# Side-chain preferences of a minibinder against a Mucoromycota HPt domain

An exposed histidine, the kind of residue that carries the phosphoryl group in HPt phosphorelay proteins, marked the site studied here. The target was an HPt domain-containing protein from Mucoromycota, and the binder a helical minibinder of 63 residues. Every structure and binding outcome below was computed, and none was measured.

Target sequence: MSATTKEQPTPQTTPTKDPVNKKKETKVTDEEPLSKNTEDNDDSKVVNIDDLIDMNTFDQLLDMDDEDDHEFSYSIVQDYFKQAEVTFEDMDAALDKKNLPELSRLGHFLKGSSAAIGLKKVKATCEKIQNIGNCKDETGSSDLNEADALKQISPLLPQVKAEYNEAEEYLKNFYEVQEAR

Starting binder sequence: QNSSEESLEALFYKLTYLIYEKDYYKLFLDEDVLKKVIKEIFDDEEVQKKAVKLIKIILKAFQ

The predicted pose of the binder on its target:
Amino acid sequence: MSATTKEQPTPQTTPTKDPVNKKKETKVTDEEPLSKNTEDNDDSKVVNIDDLIDMNTFDQLLDMDDEDDHEFSYSIVQDYFKQAEVTFEDMDAALDKKNLPELSRLGHFLKGSSAAIGLKKVKATCEKIQNIGNCKDETGSSDLNEADALKQISPLLPQVKAEYNEAEEYLKNFYEVQEAR
Amino acid sequence: QNSSEESLEALFYKLTYLIYEKDYYKLFLDEDVLKKVIKEIFDDEEVQKKAVKLIKIILKAFQ
Repeated sequence: MSATTKEQPTPQTTPTKDPVNKKKETKVTDEEPLSKNTEDNDDSKVVNIDDLIDMNTFDQLLDMDDEDDHEFSYSIVQDYFKQAEVTFEDMDAALDKKNLPELSRLGHFLKGSSAAIGLKKVKATCEKIQNIGNCKDETGSSDLNEADALKQISPLLPQVKAEYNEAEEYLKNFYEVQEAR
Repeated sequence: QNSSEESLEALFYKLTYLIYEKDYYKLFLDEDVLKKVIKEIFDDEEVQKKAVKLIKIILKAFQ
């Protein structure tokens, strides 16, 4: 089972894994060691910004700012942060009560809010939560019973929170650097 | 109340809430309807312009 990764988690074969982690479809790809590993941080903590932020969307939000003042766009982002954190608390409560319809509703809501800011990973995981809360698989293609849906949705909550924290840290730093100059 | 700084501060929440009611999402796909609805909700013309632009970003991202 080599898959590694590419897709892997386990991927096209299907069973176990390598927890390793994925990387890649490896395939894919020419970004193998050269582009990502040429930076000092690239080896250990680099976040692929194209996977984290949809810059086309985020730039549209920045374009709403006055020329030297990011106060508007940052207020929208801060409003999103408050909204997301409340939504995570509500998701935890809904999972504790095994309330799949509520998890689907909350996933749908946060998916749209995250997409509007450009948070690609959070959007993608929220879509999975939405589908599984509606008793469908991650892609919305096949049915799941409630027990399997609860089992599959449970690990997605810590995952989406981690993805959110990564994006939040990037965005706070982005605005902090803009304020410095 | 003129530019209503409080309206701007809650703007993203208000708009995302409206969109996730299914009827408003579909209504907002027609730009003329979107502008009319926003004029009914917000009094300040600058807030109205920002709301329309932000909704277009949200709708495009939502696909």

In the starting model, F12 on the binder's first helix sat among target I76, D79, Y80, Q83, S113, A116 and I117. The fourth helix lay across target Q60, M64, F72, I76, G112, A115 and A116. In each round, a script mutated the current lead, the best design up to that point.

(1) Y13I was superior to the starting design by the score and became the current lead. In helix 1, the tyrosine had rested against target Q83, whereas isoleucine touched both D79 and Q83. The binder also shifted, and its K50 left target M64. The compact, branched side chain may have let the helix sit more snugly.

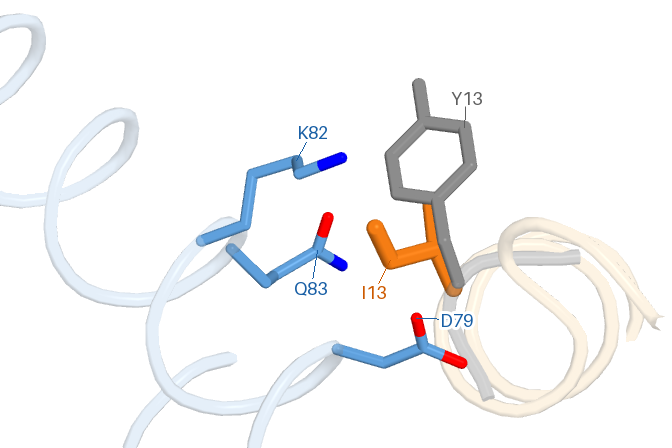
Y13I beside target D79, K82 and Q83, with the old binder laid onto the new pose (old side chain gray, new orange, target residues blue). Here and below, any dashes link polar atoms that lie close in one sampled model; a bond that most other predictions lack is treated as absent in the text.

(2) F12H+K60Q was computed to be highly unfavorable and was discarded. The variant could not be placed reliably on the target. Binder K60, in helix 4, had only grazed target Q60, while binder F12 had filled a largely nonpolar pocket and hydrogen-bonded through its backbone to target D79. Burying a polar histidine there was the likelier cause, although the mutations were not separated.

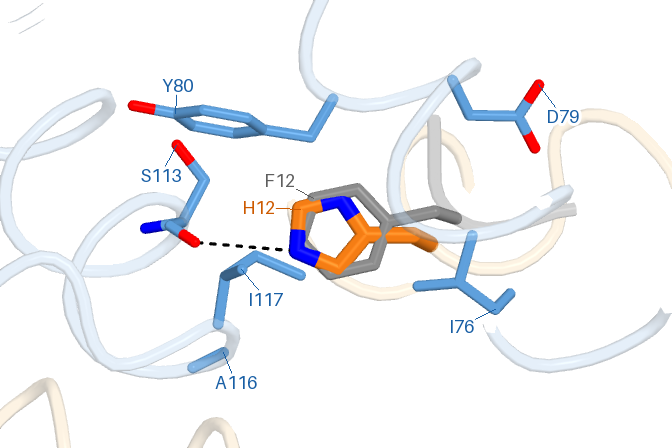
F12H among target I76, D79, Y80, S113, A116 and I117.

(3) Y25T left the score essentially unchanged and was not kept. Neither residue at this helix 2 position made lasting contact with the target. The pose moved, returning binder K50 to target M64 but parting binder I13 and T16 from target Q83 and F109, respectively.

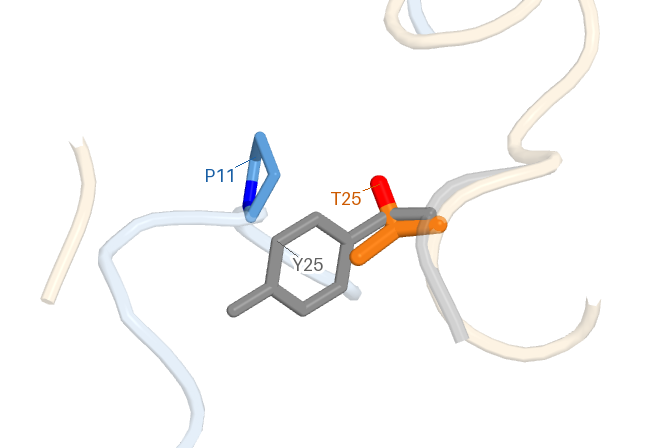
Y25T with target P11, the old binder laid onto the new pose.

(4) With E9M, the modelled interaction became much weaker, and the current lead stood. The glutamate, in the loop before helix 1, had held no stable contact with the target, yet the methionine variant had no dependable pose. The contacts did not explain this result.

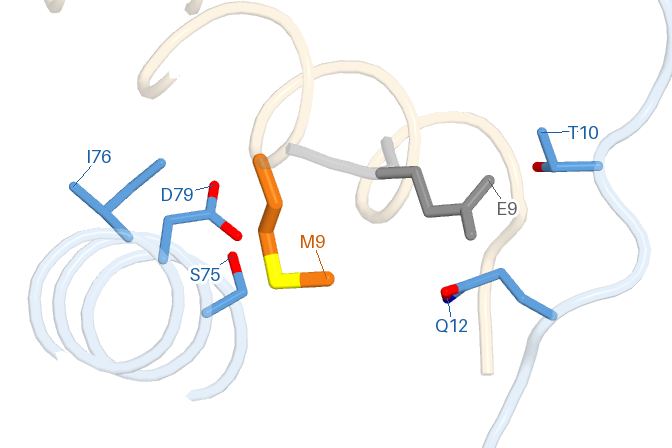
E9M near target S75, I76 and D79, the variant laid onto the earlier design's pose.

(5) I13E+E21I was inferior by the score and was dropped. Binder E13 made a backbone hydrogen bond to target D79, but gave up the isoleucine's packing and brought a negative charge close to that aspartate. Further along helix 1, position 21 exchanged a salt bridge with target R105 for contact with F109, and binder Y20 left target H108. Charge repulsion and the lost ion pair could each have contributed.

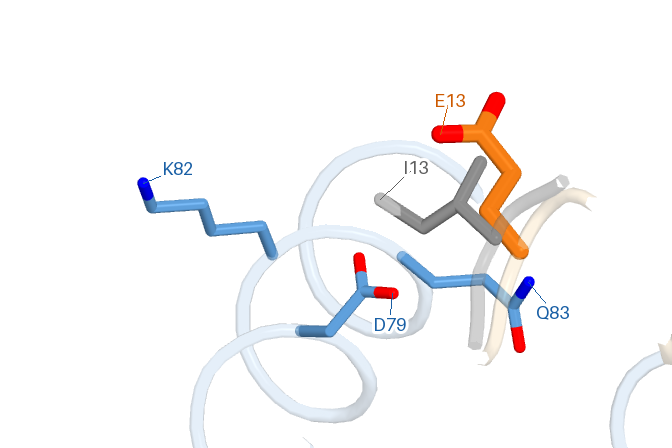
I13E beside target D79, K82 and Q83.

(6) The modelled interaction weakened with L11V+F62Y, so neither mutation was retained. In helix 1, the shorter valine kept target I76 and the backbone bond to D79 but no longer reached F72. In helix 4, F62 had lain against target G112, whereas tyrosine merely brushed H108. Both changes reduced packing, and either may have been responsible.

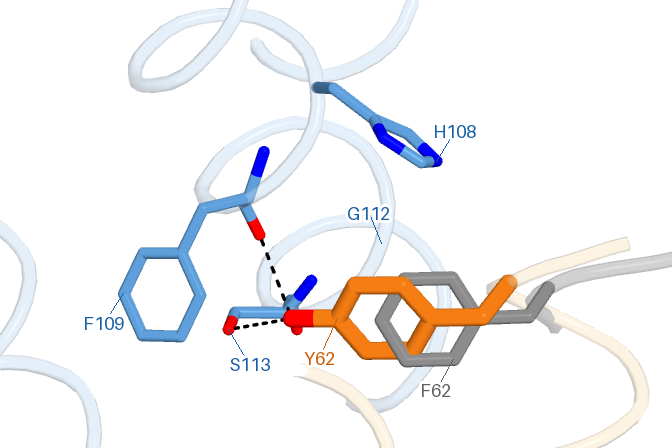
F62Y near target H108, F109, G112 and S113.

(7) Y20H+I58L was computed to be favorable and was carried forward. In helix 1, histidine preserved the tyrosine's contacts with target H108 and F109 and added a hydrogen bond to H108, the site's exposed histidine. In helix 4, leucine met target A116 as isoleucine had. Binder K50 also gained packing and a backbone-directed hydrogen bond at target M64, and binder F62 reached target S113. An imidazole ring that both packed and bonded was a plausible source of the gain, but was not tested alone.

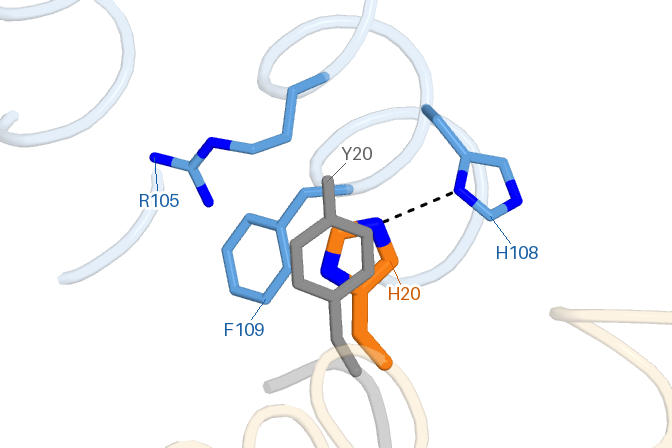
Y20H with target R105, H108 and F109.

(8) By the score, I13Y+T16M was inferior, and the current lead remained. Restoring tyrosine moved the contact at position 13 from target D79 to Q83. One helical turn away, methionine kept target F109 and added S113, while binder F62 moved from target S113 to H108. The result agreed with the preference for isoleucine in round 1, though methionine may also have crowded F62.

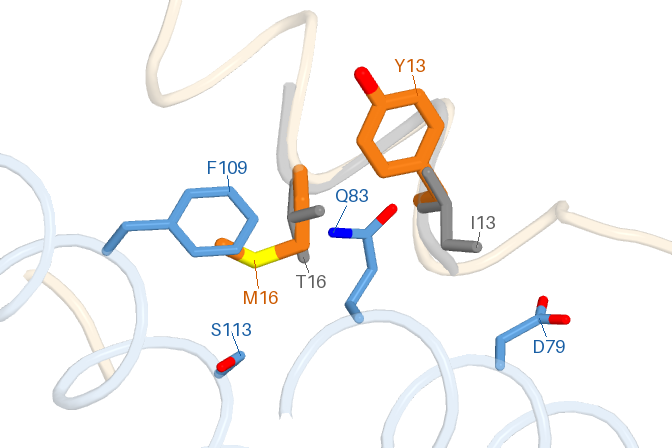
I13Y+T16M with target D79, Q83, F109 and S113.

(9) L8Y+A10G strengthened the modelled interaction, and both loop mutations entered the current lead. Tyrosine retained the leucine's contact with target F72 and added a backbone hydrogen bond to S75. Where alanine had only skimmed target D79, glycine bonded to it through the backbone. Binder K50 gained a salt bridge to target D66, while binder L11 lost target F72. Glycine's flexibility may have helped the loop present its backbone, but its share could not be separated from the tyrosine's.

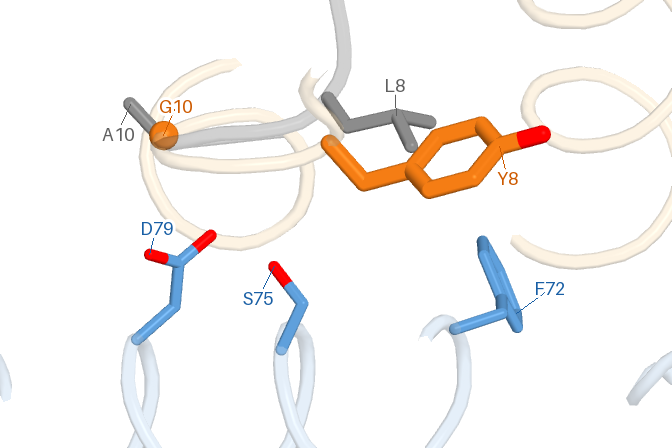
L8Y+A10G alongside target F72, S75 and D79.

(10) E9M+L11M was computed to be roughly neutral and was not adopted. Binder E9 by now made a backbone hydrogen bond to target S75 and a salt bridge to K82, and methionine kept only the former. Binder M11 added target F72 to the leucine's contacts. Binder K50 lost its packing against target M64, while binder E46 drew away from the similarly charged target D66. Gains and losses may have cancelled.

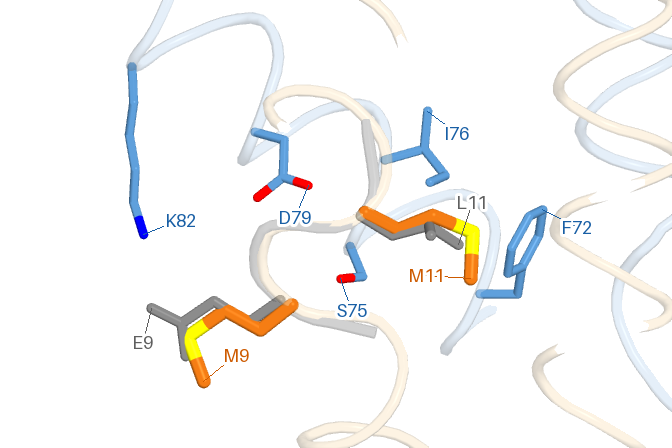
E9M+L11M with target F72, S75, I76, D79 and K82.

(11) The score hardly moved with K36R+D44T, which was set aside. Neither position, in helix 3 and the following loop, engaged the target steadily before or after mutation. Binder K50 again lost its packing against target M64, at no evident cost.

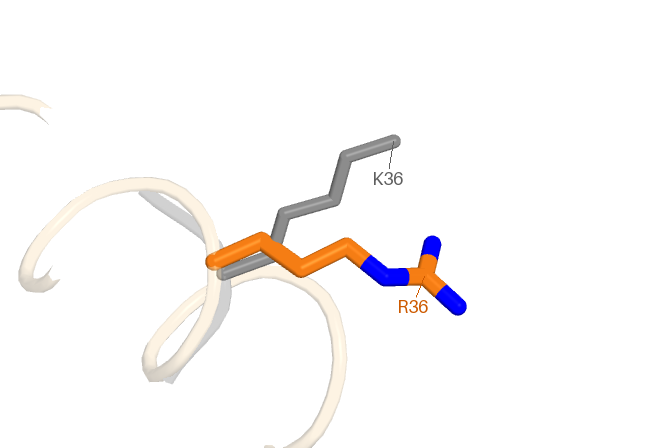
K36R, the old binder laid onto the new pose, with no target residue close enough to draw.

(12) F12I was far inferior by the score and was rejected. Isoleucine still touched target I76, S113 and I117, but lost Y80, A116 and D79, including the backbone bond. The binder shifted, breaking the salt bridge from its E9 to target K82 and the bond from its L11 to target D79, while its I13 slid from target D79 to Q83. Hydrophobicity alone appeared insufficient: the broad phenyl ring probably both filled the pocket and positioned the neighboring backbone.

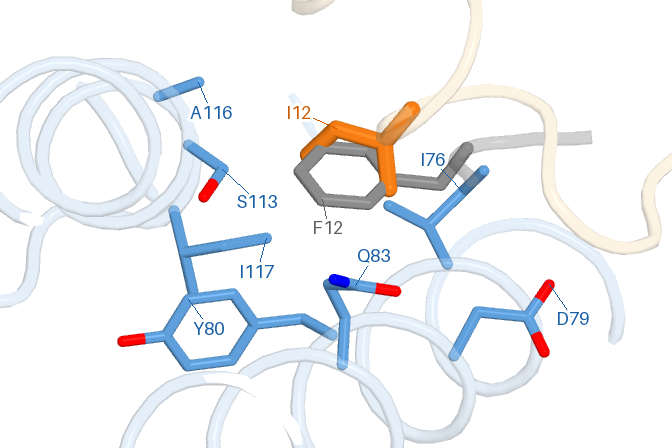
F12I among target I76, D79, Y80, Q83, S113, A116 and I117.

(13) E9M alone left the modelled interaction about as strong as before, and glutamate stayed. Methionine gave up the bonds to target K82 and S75, keeping only glancing contact with S75 and D79, so those bonds seemed dispensable. The contrast with round 4 suggested that this mutation's effect depended on the rest of the binder.

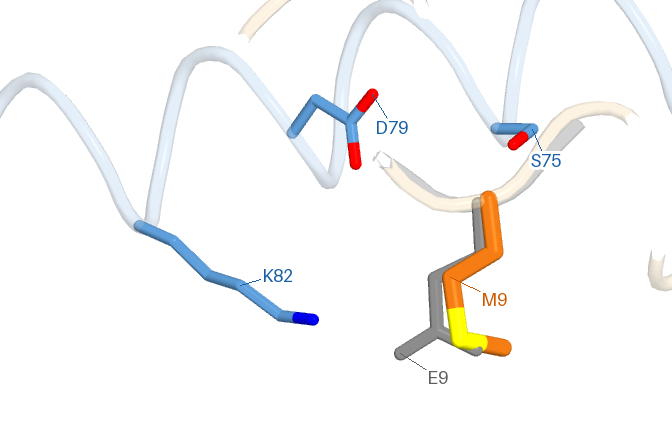
E9M near target S75, D79 and K82.

(14) E5I+L11M scored about level with the current lead and did not replace it. In the N-terminal loop, E5 had lacked a steady partner, whereas isoleucine touched target E71, as did binder Y8. Binder M11 again reached target F72, and binder K50 ceased packing against target M64. The added contact brought no clear predicted benefit.

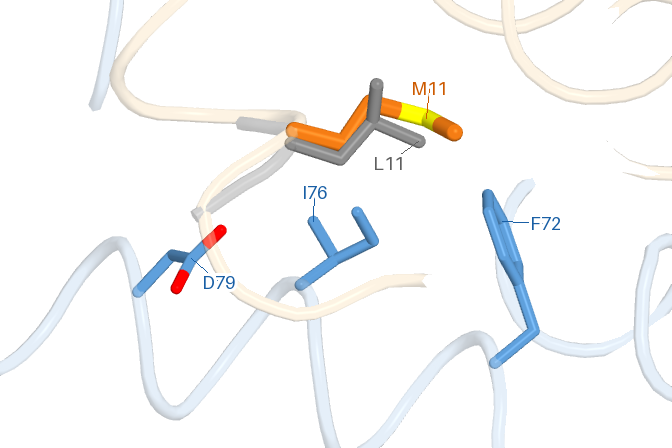
L11M with target F72, I76 and D79.

(15) L11M by itself was computed to be about neutral, so leucine remained. Methionine kept target I76 and the backbone bond to D79 while adding F72. Binder Y8 gained target E71, and the packing of binder K50 against target M64 was lost. The position apparently accepted either long, nonpolar side chain.

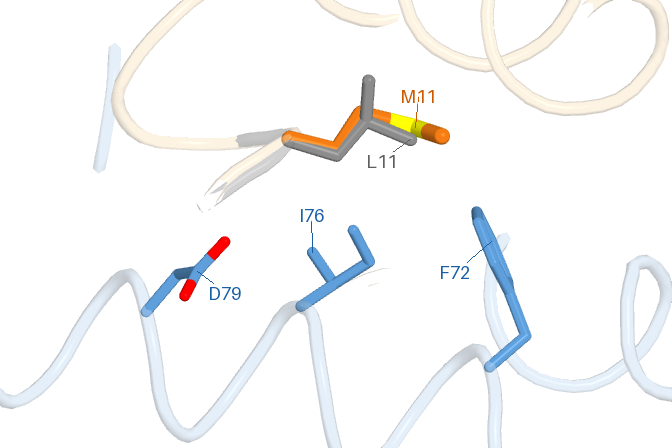
L11M beside target F72, I76 and D79.

The best design was that of round 9, carrying L8Y+A10G+Y13I+Y20H+I58L. It was far superior to the start by the score, and its interface was predicted with confidence.

Final binder sequence: QNSSEESYEGLFIKLTYLIHEKDYYKLFLDEDVLKKVIKEIFDDEEVQKKAVKLIKILLKAFQ

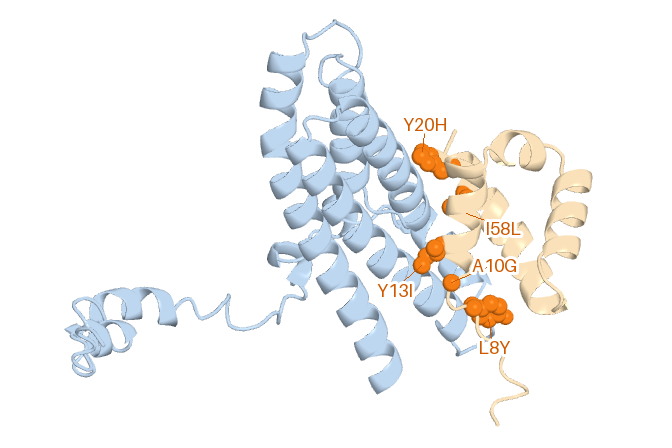
The final complex, with the target pale blue, the binder pale orange and the side chains of L8Y+A10G+Y13I+Y20H+I58L as orange spheres.

Above all, the predictions favored phenylalanine at binder position 12, in the pocket lined by target I76, Y80, A116 and I117. Around it, they favored a backbone able to hydrogen-bond to target S75 and D79, as with Y8 and G10 together, plus leucine or methionine at 11 and isoleucine at 13. Further along, the preferred binder placed H20, introduced with L58, against target H108, and an acidic residue at 21 opposite target R105. Its fourth helix supplied K50 for target M64 and D66, and nonpolar packing from L54, I57, A61 and F62.

The models argued against isoleucine at binder position 12. From paired mutations only, they also disfavored histidine at 12, an acid near target D79, loss of the charge at 21, valine at 11, methionine at 16 and tyrosine at 62. Methionine at 9 was tolerated only in the later design, and mutations away from the interface offered no predicted gain.